# Engineering a nanobody against a DUF2493 protein

The target is a DUF2493 domain-containing protein, or possibly one domain of it. The site spans helices and loops, mixing arginines, hydrophobic side chains and accessible glycine backbone.

Target sequence: MRLVVTGGRDYCDTARIWAALDELHARRPVSVLIEGEARGVDARARVWAKRKGIAVDSYPADWSTGLGAGLQRNEAMVYMGNPDFGLVFPGGRGTAHMRQCLIRAGIPFEDVAP

Starting nanobody (VHH): QVQLQESGGGLVQAGGSLRLSCAASGSIISGNENGWYRQAPGKEREFVAAIVEGGDTEYADSVKGRFTISRDNAKNTVYLQMNSLKPEDTAVYYCAVLDLDRLGKMYWGQGTQVTVSS

A model of the two together, with the target as the first chain:
Amino acid sequence: MRLVVTGGRDYCDTARIWAALDELHARRPVSVLIEGEARGVDARARVWAKRKGIAVDSYPADWSTGLGAGLQRNEAMVYMGNPDFGLVFPGGRGTAHMRQCLIRAGIPFEDVAP
Amino acid sequence: QVQLQESGGGLVQAGGSLRLSCAASGSIISGNENGWYRQAPGKEREFVAAIVEGGDTEYADSVKGRFTISRDNAKNTVYLQMNSLKPEDTAVYYCAVLDLDRLGKMYWGQGTQVTVSS
């Protein structure tokens, strides 16, 4: 499946991030990891995918467009990334925006407890 | 309603420094995207710097290494430290906040004039 991940820039619990990814991958094999190139969850999920030999589809924000570049990146992760499932780690308002993008697109997701 | 007020603008010689402040009347700074834009006479408003949720910073290429954005959540204030100023930096500087809870809602300050003499 094509898995999108999101979570806080300050969520740095690598062991929990990788355990959640391993558990999901065992239930439903991940073929592509979609992530937004932020620090925190995105960075650690990218390392996990590379160690597993899983393809990574990265969506960097384009800050030349000014404020809101991160939100535009979140929307692109959904409508251009075409995820099958989402894994939502603890985060702030940017993570809440990503969760809303998944809801609006009708994409199923799982929240990881804090 | 939320209001943004810039201060710290003025006249400075090239090579000098200024520190701009942006104080918010409401609790809009913490947890949002905060930024600075500028508009020179006869030009469109351009992006200068941002500080995002979580504290990461972004800069326009023209100001990288000379300008530093920072945020004090306790004082509900955003700063722009401007060093090694050039005449090309002459503009009205605007504070901006993107409210992440109200998507697409931008708050703008009134602007403060920065003039860099050669």
């Amino acid at each position: 499946m094509r898995l999108v991940v999101t979570g806080g820039r300050d969520y740095c619990d690598t062991a929990r991030i990788w355990a959640a990814l391993d558990e999901l991958h065992a239930r439903r094999p991940v073929s592509v990891l979609i992530e937004g190139e932020a620090r925190g969850v995105d960075a650690r999920a990218r390392v996990w995918a590379k160690r597993k030999g899983i393809a990574v589809d990265s969506y960097p924000a384009d800050w030349s467009t000014g404020l809101g570049a991160g939100l535009q990146r979140n929307e692109a992760m959904v409508y251009m990334g075409n995820p099958d499932f989402g894994l939502v780690f603890p985060g702030g308002r940017g993570t809440a925006h990503m969760r809303q993008c998944l809801i609006r697109a009708g994409i199923p997701f799982e929240d990881v407890a804090p | 309603q939320v209001q943004l007020q810039e201060s710290g603008g003025g006249l400075v010689q090239a090579g000098g420094s200024l520190r701009l402040s942006c104080a918010a009347s409401g609790s809009i700074i913490s947890g949002n995207e905060n930024g600075w834009y500028r508009q020179a006479p006869g030009k469109e408003r351009e992006f200068v710097a941002a500080i995002v949720e979580g504290g990461d910073t972004e800069y326009a290429d023209s100001v990288k290494g000379r300008f530093t954005i920072s945020r004090d959540n306790a004082k509900n204030t955003v700063y722009l430290q401007m060093n090694s100023l050039k005449p090309e930096d002459t503009a009205v500087y605007y504070c901006a906040v993107l409210d992440l809870d109200r998507l697409g809602k931008m708050y703008w300050g009134q602007g403060t004039q920065v003039t860099v003499s050669s």

Numbering is sequential along each chain, not by an antibody scheme. All structures and binding outcomes here are computational predictions, not measurements.

Initially, the nanobody's CDR2 loop meets target Arg9, Arg39, Trp63 and Gly92 to Gly94. CDR1 and CDR3 both reach target Arg93, while CDR3 and the framework rest against target Leu67. Each mutant is made from the incumbent, the best design so far, and its changes carry forward only if it replaces that design.

## Mutant 1

Computed against the starting design, Asn32Asp with Glu53Asn is negative for binding. In CDR1, Asp32 turns a hydrogen bond with target Arg93 into a salt bridge. In CDR2, however, the shorter Asn53 loses the glutamate's hydrogen bonds to the backbone of target Arg93 and Gly94. That loss plausibly outweighs the new charge pair.

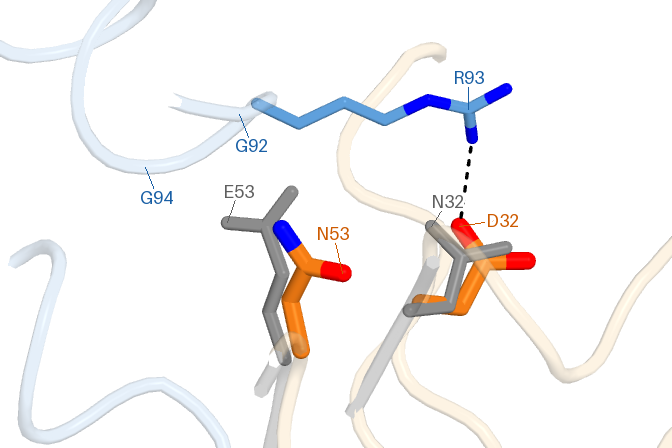
Glu53Asn and Asn32Asp beside target Gly92, Arg93 and Gly94, with old side chains gray, new ones orange and target residues blue. These views use one predicted model apiece and draw its polar contacts as dashes; the text goes by what most predictions agree on, which may be fewer bonds.

## Mutant 2

Glu33Val, in CDR1, is predicted to make the binder inferior to the incumbent. Glu33 lies against target Trp63 and hydrogen-bonds to the Gly68 backbone, whereas valine touches target Leu67 instead. A valine side chain cannot hydrogen-bond, and its hydrophobic contact appears to be poor compensation.

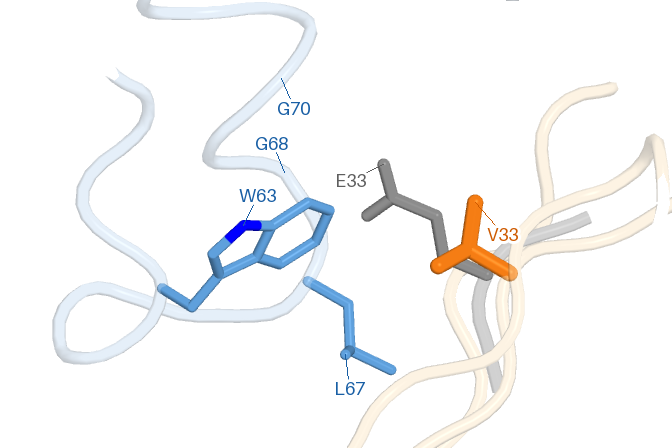
Glu33Val with target Trp63, Leu67 and Gly68.

## Mutant 3

Following Gly54Tyr and Leu98Phe, predicted binding is essentially unaltered. Tyr54 in CDR2 keeps the backbone hydrogen bond to target Arg39, covers Gly8, Arg9 and Asp10, and bonds to the Gly92 backbone. Phe98 in CDR3 adds target Gly68 to its contacts with Leu67 and Leu71. Both rings fit, but additional contact need not mean additional affinity.

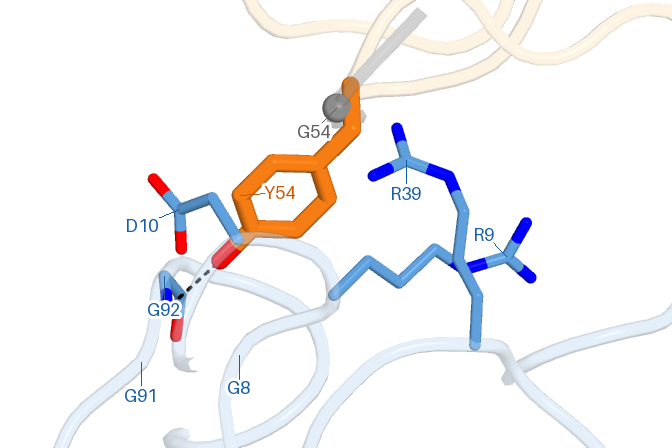
Gly54Tyr with target Arg9, Asp10, Arg39 and Gly92.

## Mutant 4

The Ala96Glu mutant, modelled with the target, is seemingly a far weaker binder. Ala96, at the base of CDR3, only grazes target Leu67. No reliable complex emerges for the mutant, but one possible cause is the cost of stripping water from a carboxylate beside a hydrophobic residue.

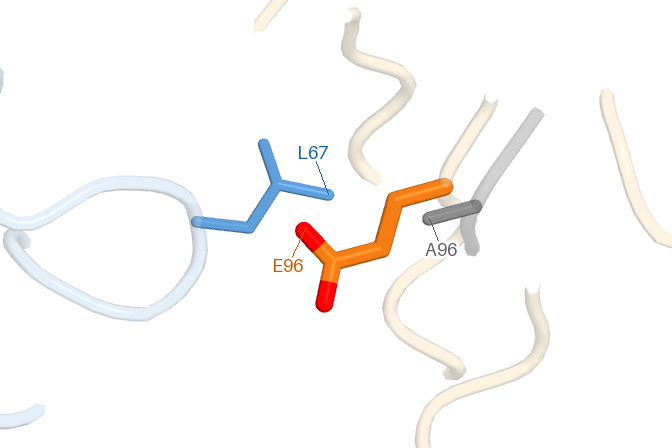
Ala96Glu with target Leu67.

## Mutant 5

Asn32Ile, Val52Ala and Gly54Asp together compute as strongly negative for binding. In the incumbent, Asn32 hydrogen-bonds to target Arg93, Val52 rests on Arg9 and Trp63, and the Gly54 backbone bonds to Arg39. The changes remove a polar group, trim a hydrophobic one and restrict a flexible backbone. With the mutant's placement uncertain, none can be singled out.

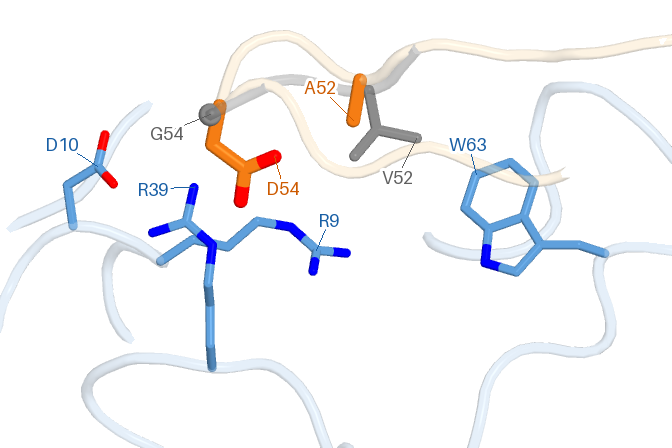
Gly54Asp and Val52Ala, laid onto the incumbent's pose, with target Arg9, Asp10, Arg39 and Trp63.

## Mutant 6

Glu33Arg with Val52Pro is expected to leave the binder far inferior to the incumbent. Arginine reverses the charge of a side chain that bonds to the target's Gly68 backbone, while proline constrains CDR2 beside target Trp63. Either could disturb the fit, but the model offers no dependable geometry to inspect.

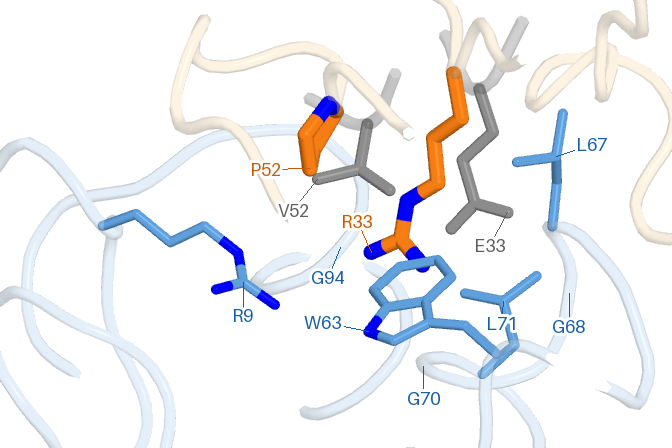
Glu33Arg and Val52Pro with target Arg9, Trp63, Leu67 and Gly68.

## Mutant 7

Following Asn34Arg, Asp101Asn and Leu103Ile, predicted binding is reduced. Position 34 in CDR1 still only brushes target Leu67. In CDR3, neutral Asn101 loses the salt bridge to target Arg93, and Ile103 leaves His97. The nanobody shifts and CDR1 loses its hydrogen bonds to Arg93, suggesting a generally looser grip on that arginine.

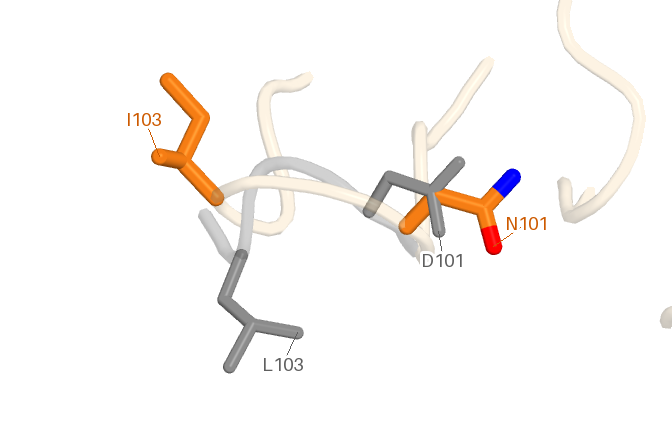
Asp101Asn and Leu103Ile, with the old binder laid onto the new pose.

## Mutant 8

The Glu58Lys mutant is modelled as a stronger binder and becomes the incumbent. Either side chain at this CDR2 position lies against target Trp63, and binder Ala50 loses its contact with that ring, so the contacts do not explain the gain. Lysine's long aliphatic stem and positive charge may simply suit an aromatic neighbour better than a carboxylate does.

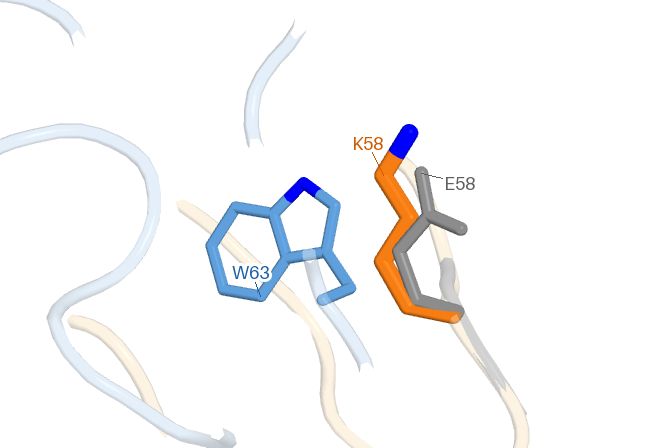
Glu58Lys with target Trp63.

## Mutant 9

Computed against the new incumbent, Asn34Arg with Leu98Gln is negative for binding. Arg34 again makes little contact. Gln98 stays on target Leu67 and gains a hydrogen bond to the Gly68 backbone, but binder Glu33 loses its own bond there, and binder Gly31 and Asn32 release target Arg93. The new polar contact may come at the expense of existing ones.

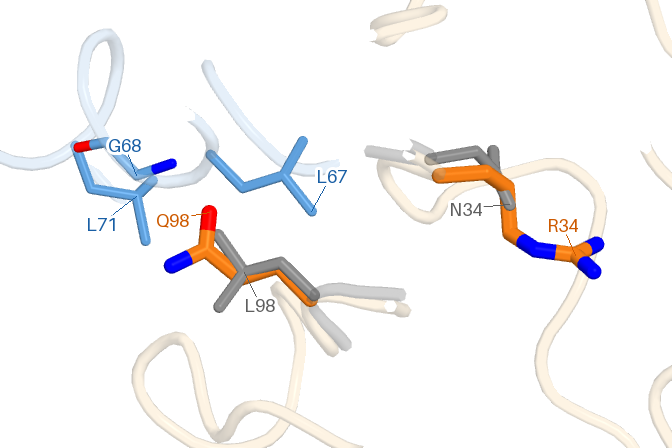
Leu98Gln and Asn34Arg with target Leu67, Gly68 and Leu71.

## Mutant 10

Glu53Arg with Gly104Glu makes the binder far inferior in predicted binding. Arg53 still lies on target Gly92 and Arg93, but forfeits the hydrogen bonds to the target backbone and brings a positive charge close to Arg93. Position 104 in CDR3 loses only a marginal contact with target Leu71, so the charge reversal seems the likelier cause.

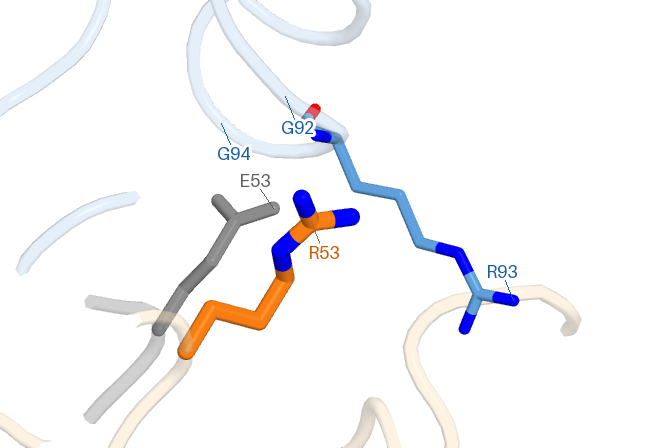
Glu53Arg with target Gly92, Arg93 and Gly94.

## Mutant 11

Following Gly31Glu, Asn32Glu and Asp56Gly, predicted binding is greatly reduced. Both new CDR1 glutamates form salt bridges with target Arg93, while Gly56 in CDR2 gives up the aspartate's bridges to target Arg9 and Arg39. Crowding acids around an arginine that is already paired apparently cannot replace an anchor elsewhere.

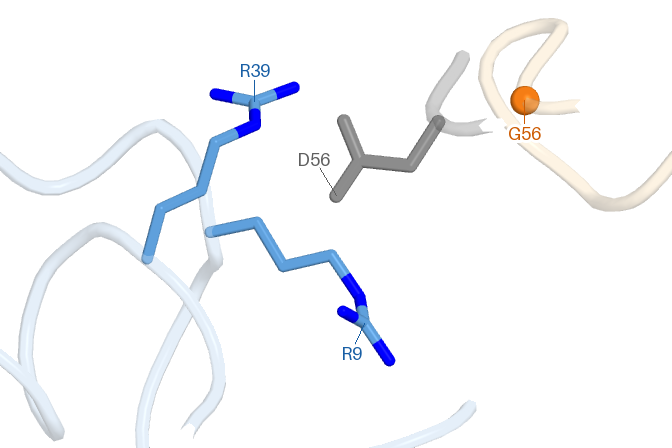
Asp56Gly with target Arg9 and Arg39.

## Mutant 12

The mutant carrying Gly31Leu, Gly54Ser and Leu98Asp is modelled as a much weaker binder, without a trustworthy pose. It replaces glycines whose backbones bond to target Arg93 and Arg39, and puts a charge where leucine meets target Leu67. The acid is a reasonable suspect, although its effect is not isolated.

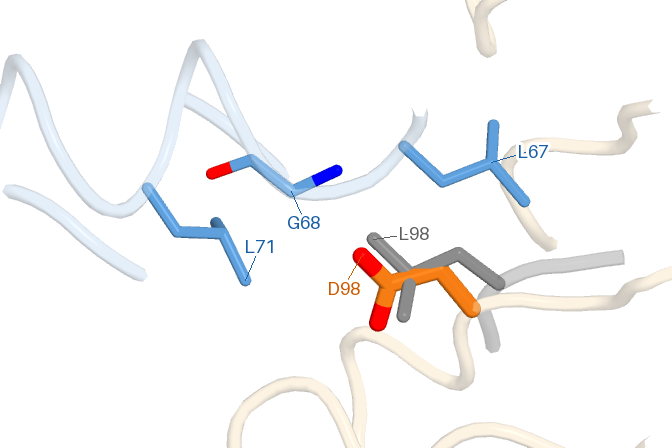
Leu98Asp with target Leu67, Gly68 and Leu71.

## Mutant 13

Computed against the incumbent, Val52Trp with Ala96Met is strongly negative for binding. Val52 sits against target Trp63, and Ala96 at the edge of target Leu67. Both replacements are hydrophobic but much larger. Crowding is therefore plausible, though the complex is too uncertain to show it.

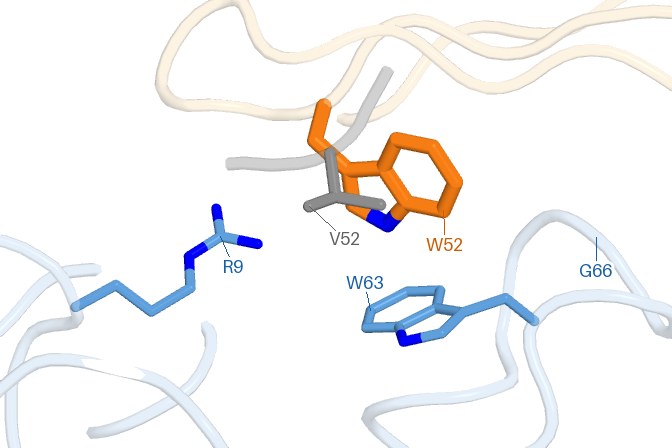
Val52Trp with target Arg9, Trp63 and Gly66.

## Mutant 14

Val52Pro, Lys58Phe and Ala96Val leave predicted binding on par with the incumbent. Pro52 and Phe58 maintain contact with target Trp63 and Val96 settles against Leu67, while binder Gly31 loses its bond to target Arg93. Proline is tolerated in this setting, which points to Glu33Arg as the likelier problem in mutant 6.

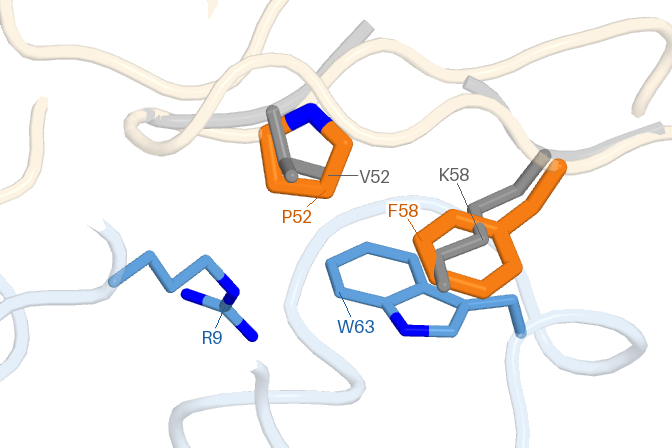
Val52Pro and Lys58Phe with target Arg9 and Trp63.

## Mutant 15

Following Val52Ile, Gly104Asn and Met106Leu, predicted binding is enhanced, and all three changes carry forward. Ile52 remains on target Trp63, which the binder's framework Phe47 now also contacts. In CDR3, Asn104 has no lasting partner and Leu106 touches target Leu67 more lightly than methionine does. A snugger fit around Trp63 may explain the gain, although the Phe47 contact also appears in mutants that fare worse.

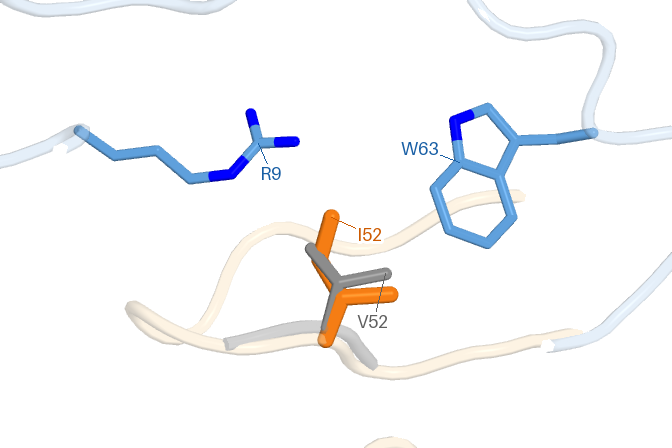
Val52Ile with target Arg9 and Trp63.

## Mutant 16

The Leu106Ile mutant, modelled in the complex, is seemingly no different as a binder. Moving the side-chain branch removes a faint contact with target Leu67, and binder Leu103 slips off target His97. Neither contact appears to contribute much.

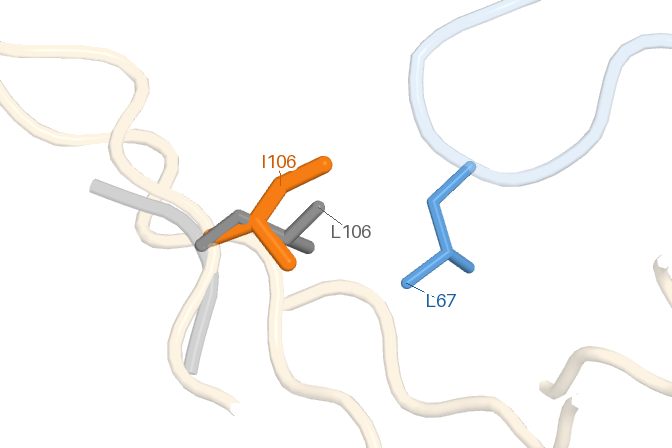
Leu106Ile with target Leu67.

## Mutant 17

Computed against the incumbent, Asp101Glu is flat for binding. The longer acid preserves the salt bridge with target Arg93 and adds some packing against it. Read alongside mutant 7, this suggests that charge matters more here than length.

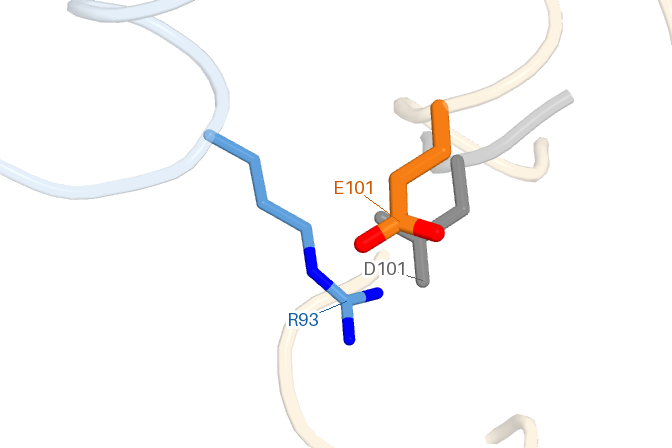
Asp101Glu with target Arg93.

## Mutant 18

Leu100Phe with Lys105Arg, both in CDR3, is predicted to make the binder superior, giving a new incumbent. Phe100, like the leucine, lies between target Leu71 and Arg93, where a ring can suit both a hydrophobic and a cationic neighbour. Binder Leu98 and Asn104 close onto target Leu71, although Gly31 and Asn32 release target Arg93 and Leu103 leaves His97. Position 105 makes no stable contact before or after, so phenylalanine is the probable, but unproven, source of the gain.

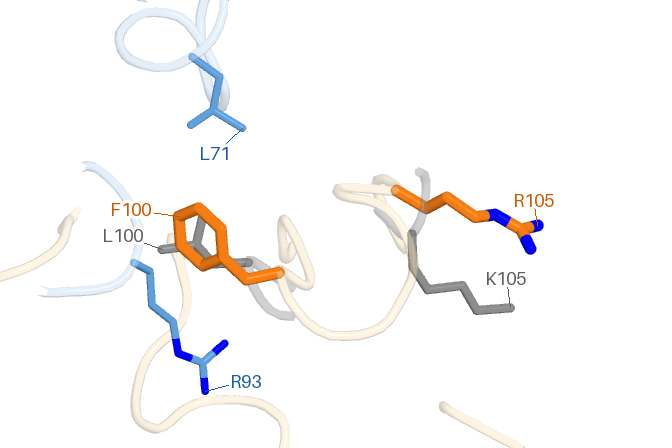
Leu100Phe and Lys105Arg with target Leu71 and Arg93.

## Mutant 19

Following Gly54Ser, Lys58Arg and Leu98Tyr, predicted binding is reduced. Ser54 trades the backbone hydrogen bond to target Arg39 for contact with Arg9. Arg58, like lysine, rests on target Trp63 near the positive Arg9, and Tyr98 adds contact with target Gly68. Elsewhere, binder Glu53 loses its bond to target Gly94, and Asn104 leaves Leu71. The lost CDR2 hydrogen bonds may outweigh the contacts gained.

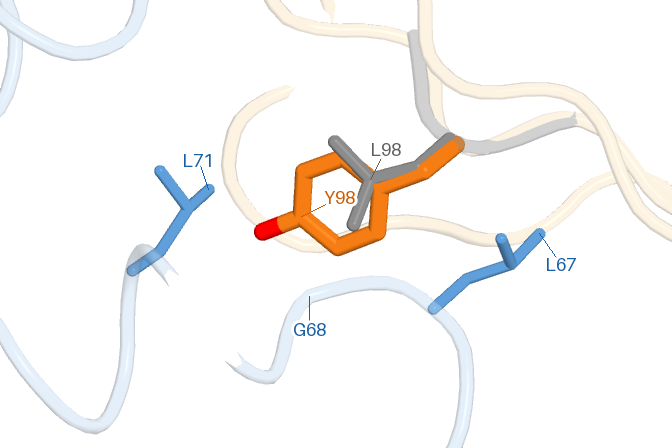
Leu98Tyr with target Leu67, Gly68 and Leu71.

## The resulting design

The best design is mutant 18, which carries Val52Ile, Glu58Lys, Leu100Phe, Gly104Asn, Lys105Arg and Met106Leu. Its interface is modelled with confidence, and its predicted binding is far better than that of the starting nanobody.

Final sequence: QVQLQESGGGLVQAGGSLRLSCAASGSIISGNENGWYRQAPGKEREFVAAIIEGGDTKYADSVKGRFTISRDNAKNTVYLQMNSLKPEDTAVYYCAVLDFDRLNRLYWGQGTQVTVSS

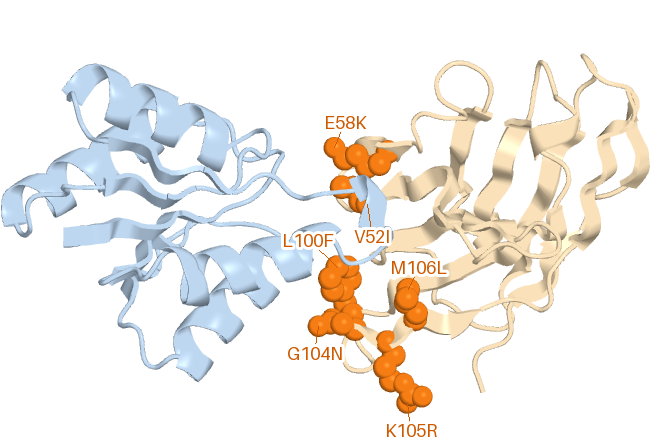
The final complex, with the target pale blue, the binder pale orange and side chains that differ from the start as orange spheres.

## What the target wants from a binder

The predictions favor precisely placed acids. Binder Asp56 pairs with target Arg9 and Arg39, and aspartate or glutamate at 101 pairs with target Arg93. Binder Glu33 and Glu53 hydrogen-bond to the target backbone, the former at Gly68 and the latter at Arg93 and Gly94.

Around these anchors, they favor well-fitted packing. Target Trp63 is met by Phe47, a medium-sized hydrophobic residue such as isoleucine at 52, and lysine in preference to glutamate at 58. Target Leu67 and Leu71 are covered by framework Tyr37, leucine or phenylalanine at 98, and phenylalanine at 100.

The predictions argue against removing or reversing the anchoring acids, and against glutamate at binder position 96. Polar residues at 98 and very small or very bulky ones at 52 also look unfavorable. Most of these lessons come from combined changes and remain inferences, but added contacts repeatedly fail to compensate for a lost acidic anchor.